# Designing a minibinder against riboflavin synthase

The target is riboflavin synthase from Candidatus Magasanikbacteria, an enzyme of vitamin B2 synthesis. The binder is a 65-residue minibinder, altered by one small set of mutations at a time. Nothing here was made or tested in a laboratory: the structures and the effects on binding are all computed.

Target sequence: MFTGIIKSIGEINKINEKEQGIELVIAFDVNQSISIGSSVCICGVCLTVTDLKDNLFSFDVMPETIRKTTLNFKQIGSKVNIEMVLRVGDELGGHFVYGHIDGIGKVVSIKNEGDNKLVEFEVDNDIMKYIVPQGSVAVDGVSLTVARLGSNTFTVSLIPFTLENTTLGELRVGEKVNIESDMLAKFANKS

Starting binder: MTKAEKEVEELALKLINKIKSVSQFSPPEYLKLILADEDGQEYEVVIAFDKNGIVKKVDVEKIEN

The chemical problem is a mixed surface. The target offers greasy side chains, among them M1, L86, V88, F96, L184 and F187, but sets them beside the charged R87 and D182 and the small polar S38 and S39. Some of its strand backbone is also open to hydrogen bonding. A binder has to cover the grease without stranding the polar groups. Its first helix and first two strands face this site.

Each mutant below is compared with the parent, meaning the best design so far. At the outset, that is the starting binder.

1. The first mutant combines E7V, on helix 1, with E42K, on strand 2. Together they are predicted to be badly harmful, and the parent stays. In the parent, E7 lies against the target's V88, while E42 touches S38 and S39 and hydrogen-bonds to S39, including its backbone. The model finds no settled placement for the mutant, so its new contacts can't be read. Reversing the charge at position 42 may be part of the trouble, but E7V is not ruled out.

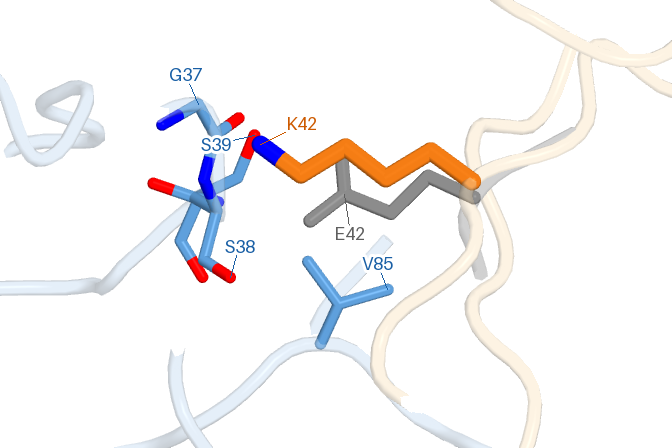
E42K on the binder, laid onto the parent's pose, near target residues G37, S38, S39 and V85; the old side chain is gray, the new one orange and the target blue. Dashes in these pictures mark polar contacts in a single prediction; the description keeps to bonds found in a majority of the models.

2. The next mutant pairs E7V with A36Y, in the middle of strand 1. The prediction is again badly harmful, so the parent is unchanged. A36 pairs backbone to backbone with the target's L86 and V88 and touches R87. With tyrosine there, no reliable placement emerges. A side chain this much larger than alanine may not fit, though E7V could contribute.

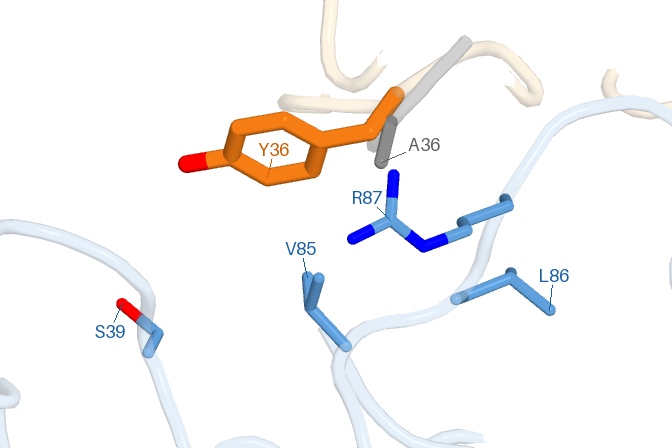
A36Y on the binder, with target residues S39, V85, L86 and R87.

3. Here the mutations are E7S and L15I, both on helix 1. They are predicted to be harmless, and the parent is kept. S7 still rests against V88. L15 touches L86, L92 and F96; I15 keeps the first two and exchanges F96 for M1. That is one greasy contact for another, which probably explains the even result.

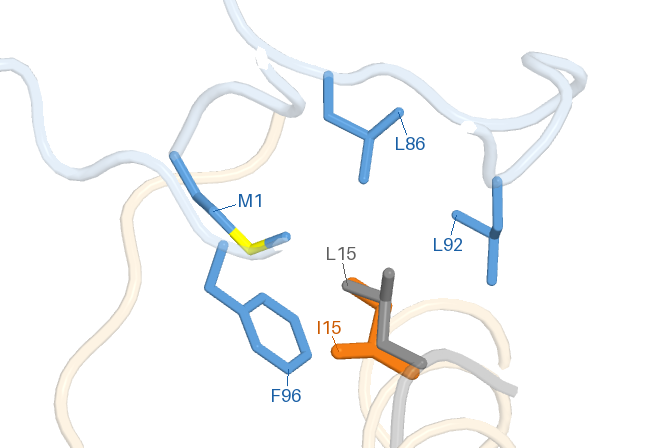
L15I on the binder, with target residues M1, L86, L92 and F96.

4. This mutant carries V22I, near the end of helix 1, and A36N, on strand 1. The pair is predicted to be badly harmful; the parent remains. V22 only grazes L184, whereas A36 sits in the strand pairing with L86 and V88. The mutant has no dependable placement to inspect. Asparagine is polar and also larger than alanine, so size may again matter at 36, but V22I was not tested apart from it.

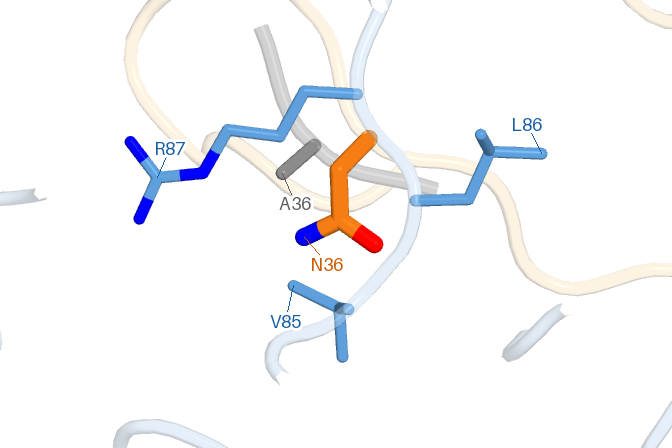
A36N on the binder, with target residues V85, L86 and R87.

5. Two neighbours on strand 1 change together, L33F and I34P. The result is predicted to be harmless, without replacing the parent. L33 touches the target's M1, and so does F33. I34 pairs with M1 through its backbone, and P34 keeps that link. Both main contacts survive, which fits the lack of change.

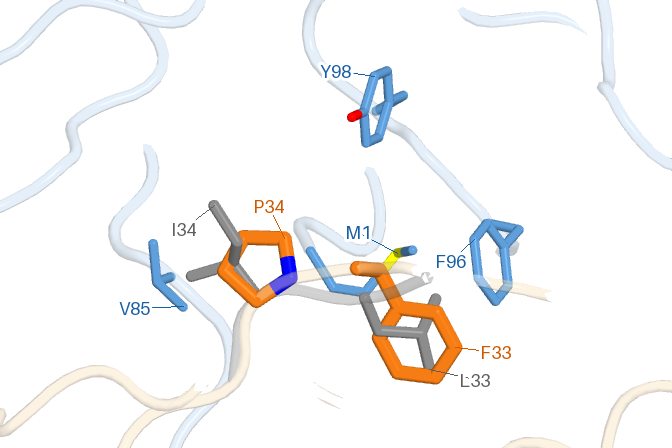
L33F and I34P on the binder, with target residues M1, V85, F96 and Y98.

6. K14Q, on helix 1, is joined by E42K, on strand 2. This combination is predicted to be badly harmful, and the parent holds. Position 14 grazes L92 before and after. K42 still touches and hydrogen-bonds to S39, but it loses S38 and bonds to the backbone of G37 instead of that of S39. These modest shifts don't account for so large a drop.

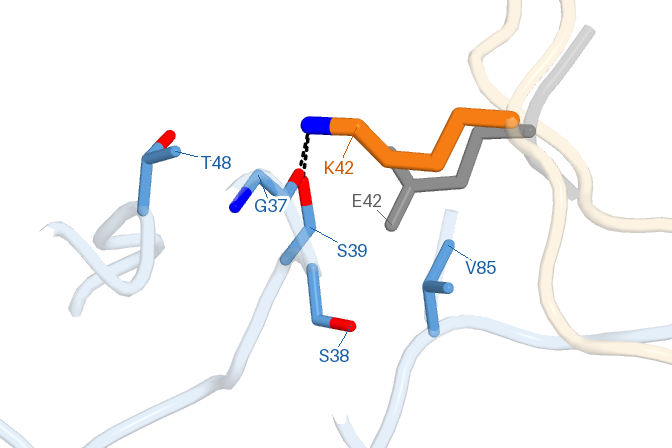
E42K on the binder, with target residues G37, S38, S39, T48 and V85.

7. The mutations are L15V, on helix 1, and E38K, in the loop after strand 1. They are predicted to be helpful, and this mutant becomes the parent. V15 gives up L86, keeps L92 and F96, and gains M1. K38 grazes R87 and V88 just as E38 did, while the unchanged L31 now reaches F96. The added greasy contacts may help, but the two mutations were not separated.

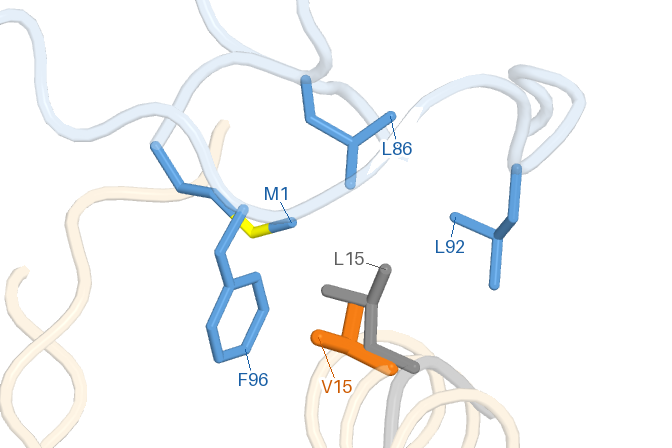
L15V on the binder, with target residues M1, L86, L92 and F96.

8. On helix 1, L11F comes with V15L, which restores the starting residue at 15. The pair is predicted to be harmless, so the parent stands. F11 keeps L86, R87 and V88 and extends to G89 and D90. L15 holds F96 but loses M1 and L92, and E7 no longer touches V88. Gains and losses elsewhere are also mixed, in keeping with a level result.

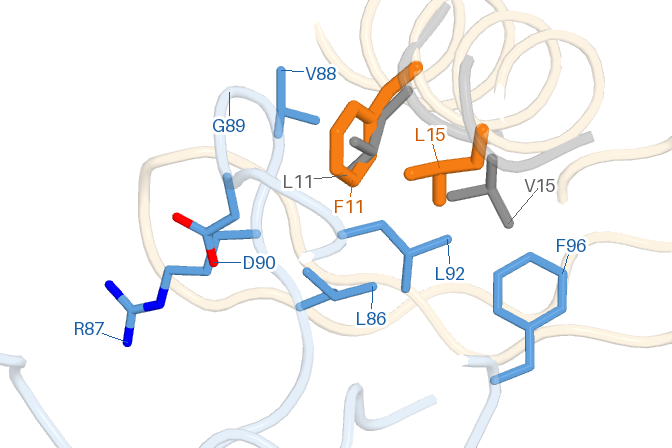
L11F and V15L on the binder, with target residues L86, R87, V88, G89, D90, L92 and F96.

9. This mutant places two aromatics close together, A36F on strand 1 and K38F in the following loop. It is predicted to be badly harmful, and the parent is retained. A36 has its backbone pairing with L86 and V88; K38 only skims R87 and V88. No trustworthy placement is found for the mutant. Bulk at 36 is again a plausible cause, with K38F a possible accomplice.

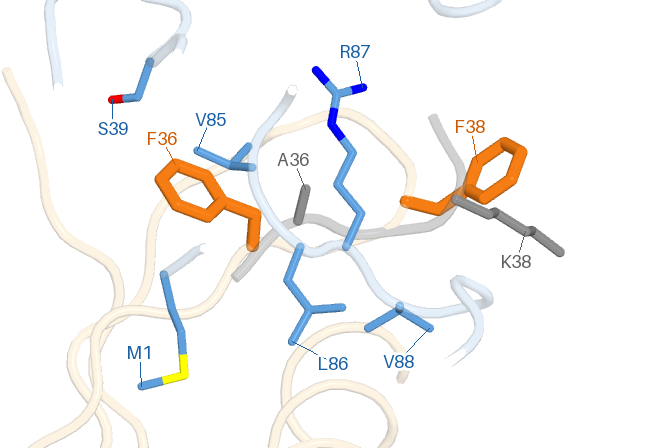
A36F and K38F on the binder, with target residues M1, S39, V85, L86, R87 and V88.

10. Strand 1 changes at two places, L31M and L35A. The prediction is badly harmful, leaving the parent in place. M31 keeps M183 and trades F96 for F187. L35 covers M1 and L86, but A35 merely skims V85 and L86, and V15 also loses M1. Alanine's smaller greasy surface is a likely part of the cost, though L31M shares the test.

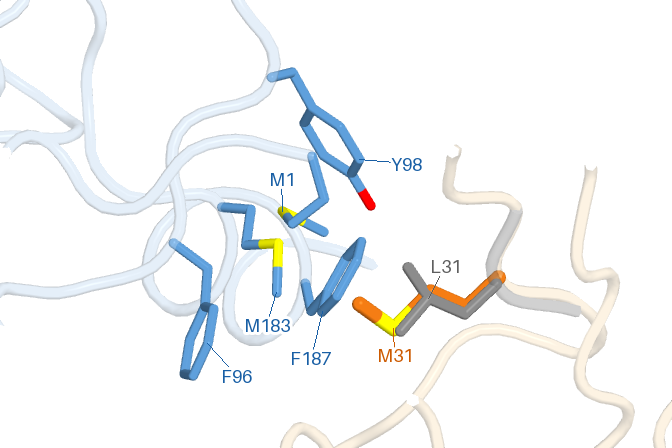
L31M on the binder, with target residues M1, F96, Y98, M183 and F187.

11. V8P, on helix 1, accompanies E42D, on strand 2. Together they are predicted to be badly harmful, and the parent does not change. V8 just grazes V88, while E42 holds S38 and S39. The model gives no firm placement for the mutant. Aspartate keeps the negative charge but is shorter, and proline often disrupts helices, so either mutation could be responsible.

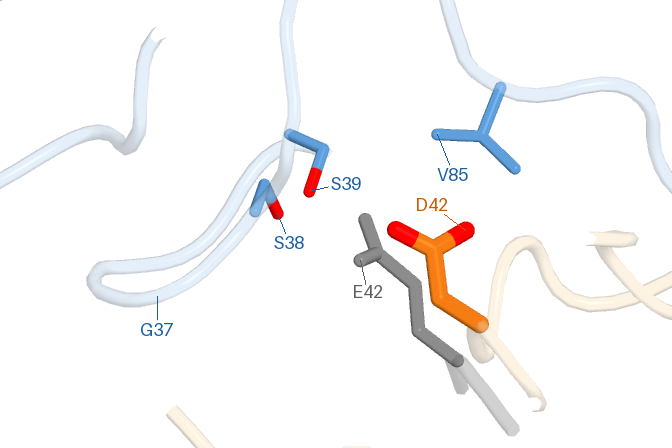
E42D on the binder, laid onto the parent's pose, near target residues G37, S38, S39 and V85.

12. Two leucines become polar: L11Q, on helix 1, and L35E, on strand 1. This is predicted to be badly harmful, and the parent is kept. L11 lies against L86, R87 and V88, and L35 against M1 and L86. The mutant's placement is too uncertain to show what replaces these contacts. Putting polar and charged groups against grease is the likely problem, though the shares can't be divided.

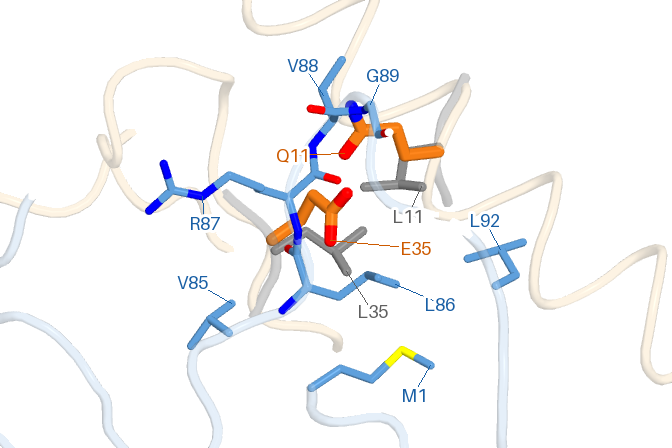
L11Q and L35E on the binder, laid onto the parent's pose, near target residues M1, V85, L86, R87, V88, G89 and L92.

13. Next come K32R and L33A, side by side on strand 1. They are predicted to be harmless, and the parent stays. R32 skims F96 as well as the Y98 that K32 already grazed. L33 sits firmly against M1 and F96, while A33 only grazes them. The contacts don't show why that loss costs so little.

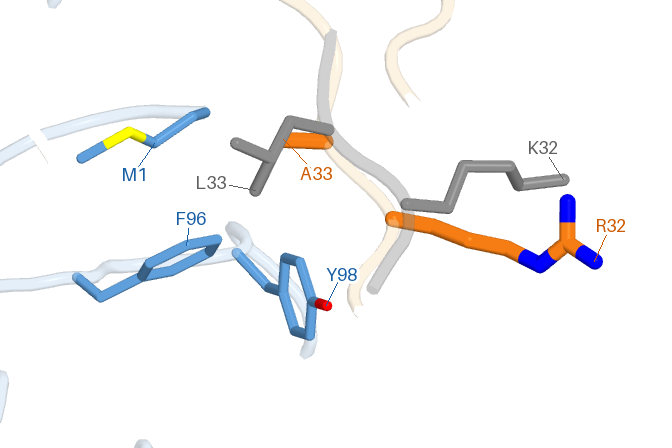
K32R and L33A on the binder, with target residues M1, F96 and Y98.

14. The mutations are S26P, in the loop after helix 1, and L33F, on strand 1. They are predicted to be helpful, and this mutant becomes the new parent. F33 keeps M1 and F96, while P26 grazes L184 instead of F187. Nearby, V22 gains H95, S23 hydrogen-bonds to D182, and Q24 bonds to the backbone of P133. K18 loses its bond to the backbone of L92, and V15 loses F96. The new contacts around the loop may outweigh those losses, but neither mutation can claim the credit alone.

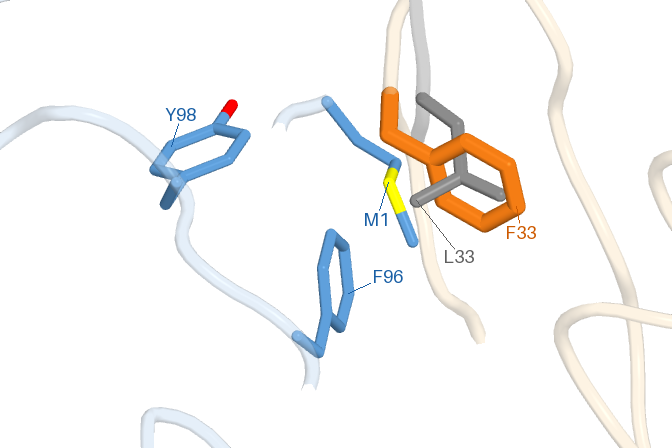
L33F on the binder, with target residues M1, F96 and Y98.

15. In the loop after helix 1, S23F is combined with F25Y. The pair is predicted to be harmful, and the parent remains. F23 loses the hydrogen bond to D182 and finds no lasting contact. F25 touches V132, L184, A185 and A188, of which Y25 keeps only A188. K18 recovers its bond to the backbone of L92, but this is apparently too little. Phenylalanine's side chain can't replace serine's hydrogen bond, which may explain part of the loss.

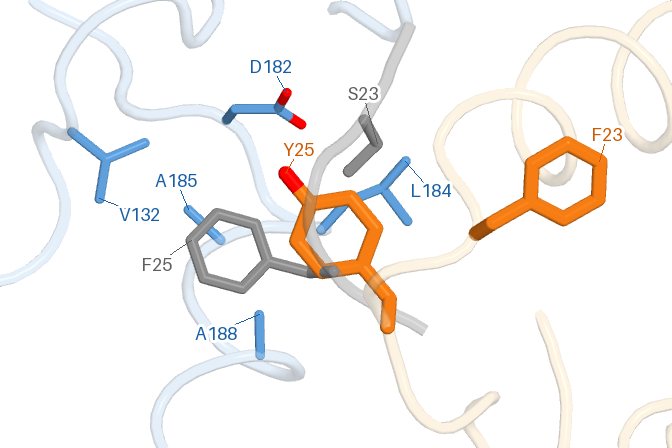
S23F and F25Y on the binder, with target residues V132, D182, L184, A185 and A188.

16. K14R, on helix 1, goes with K32P, on strand 1. The outcome is predicted to be harmless, so the parent is unchanged. R14 rests more firmly against L92, and P32 gains a hydrogen bond from its backbone to Y98. Neither addition brings a predicted gain, and the contacts don't say why.

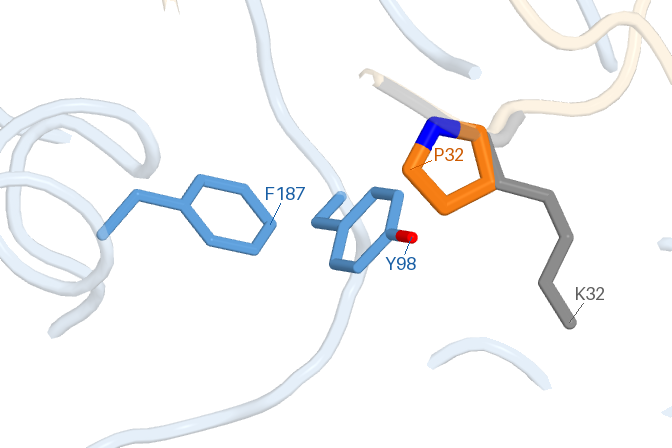
K32P on the binder, with target residues Y98 and F187.

17. K38R and G40L alter the turn between the binder's first two strands. They are predicted to be harmful, and the parent keeps its place. R38 makes firmer contact with V88, and L40 with S33 and R87. Elsewhere, F33 exchanges F96 for Y98, and L31 also loses F96. Losing that greasy contact may matter more than the gains at the turn, but this is uncertain.

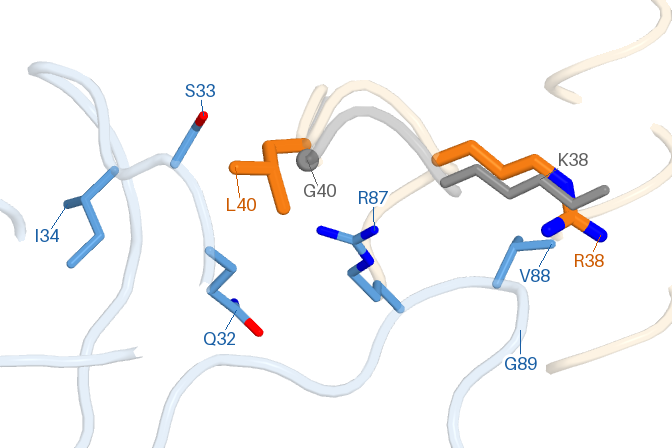
K38R and G40L on the binder, with target residues Q32, S33, I34, R87, V88 and G89.

The best design overall is mutant 14, which carries L15V, S26P, L33F and E38K and is predicted to bind better than the starting binder.

Best design: MTKAEKEVEELALKVINKIKSVSQFPPPEYLKFILADKDGQEYEVVIAFDKNGIVKKVDVEKIEN

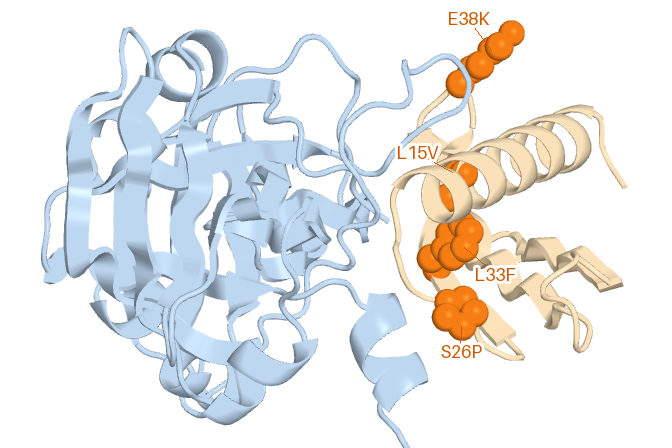
The whole complex, with the target pale blue, the binder pale orange and the side chains that differ from the start shown as orange spheres.

What does this target want from a binder? The predictions favor a greasy face on helix 1 and strand 1. Positions 11 and 35 are best kept hydrophobic: L11F is tolerated alongside V15L, whereas L11Q with L35E, and L35A with L31M, are badly harmful. Position 15 accepts leucine, isoleucine or valine. Position 33 is forgiving, since even alanine is tolerated, though phenylalanine is in the best design.

Position 36 calls for something small. Tyrosine, asparagine and phenylalanine all go with large predicted losses, always beside a second mutation. Glutamate is the safest choice at 42, facing S38 and S39: lysine fails with two different partners, and aspartate fails alongside V8P.

In the loop after helix 1, the predictions favor keeping S23 near D182 and F25 against its greasy neighbours, although the two were changed only together. Position 32 tolerates arginine or proline. The things to avoid are bulk at 36, polar groups at 11 and 35, and changes to E42. G40L also deserves caution, because new contacts there did not bring a better prediction.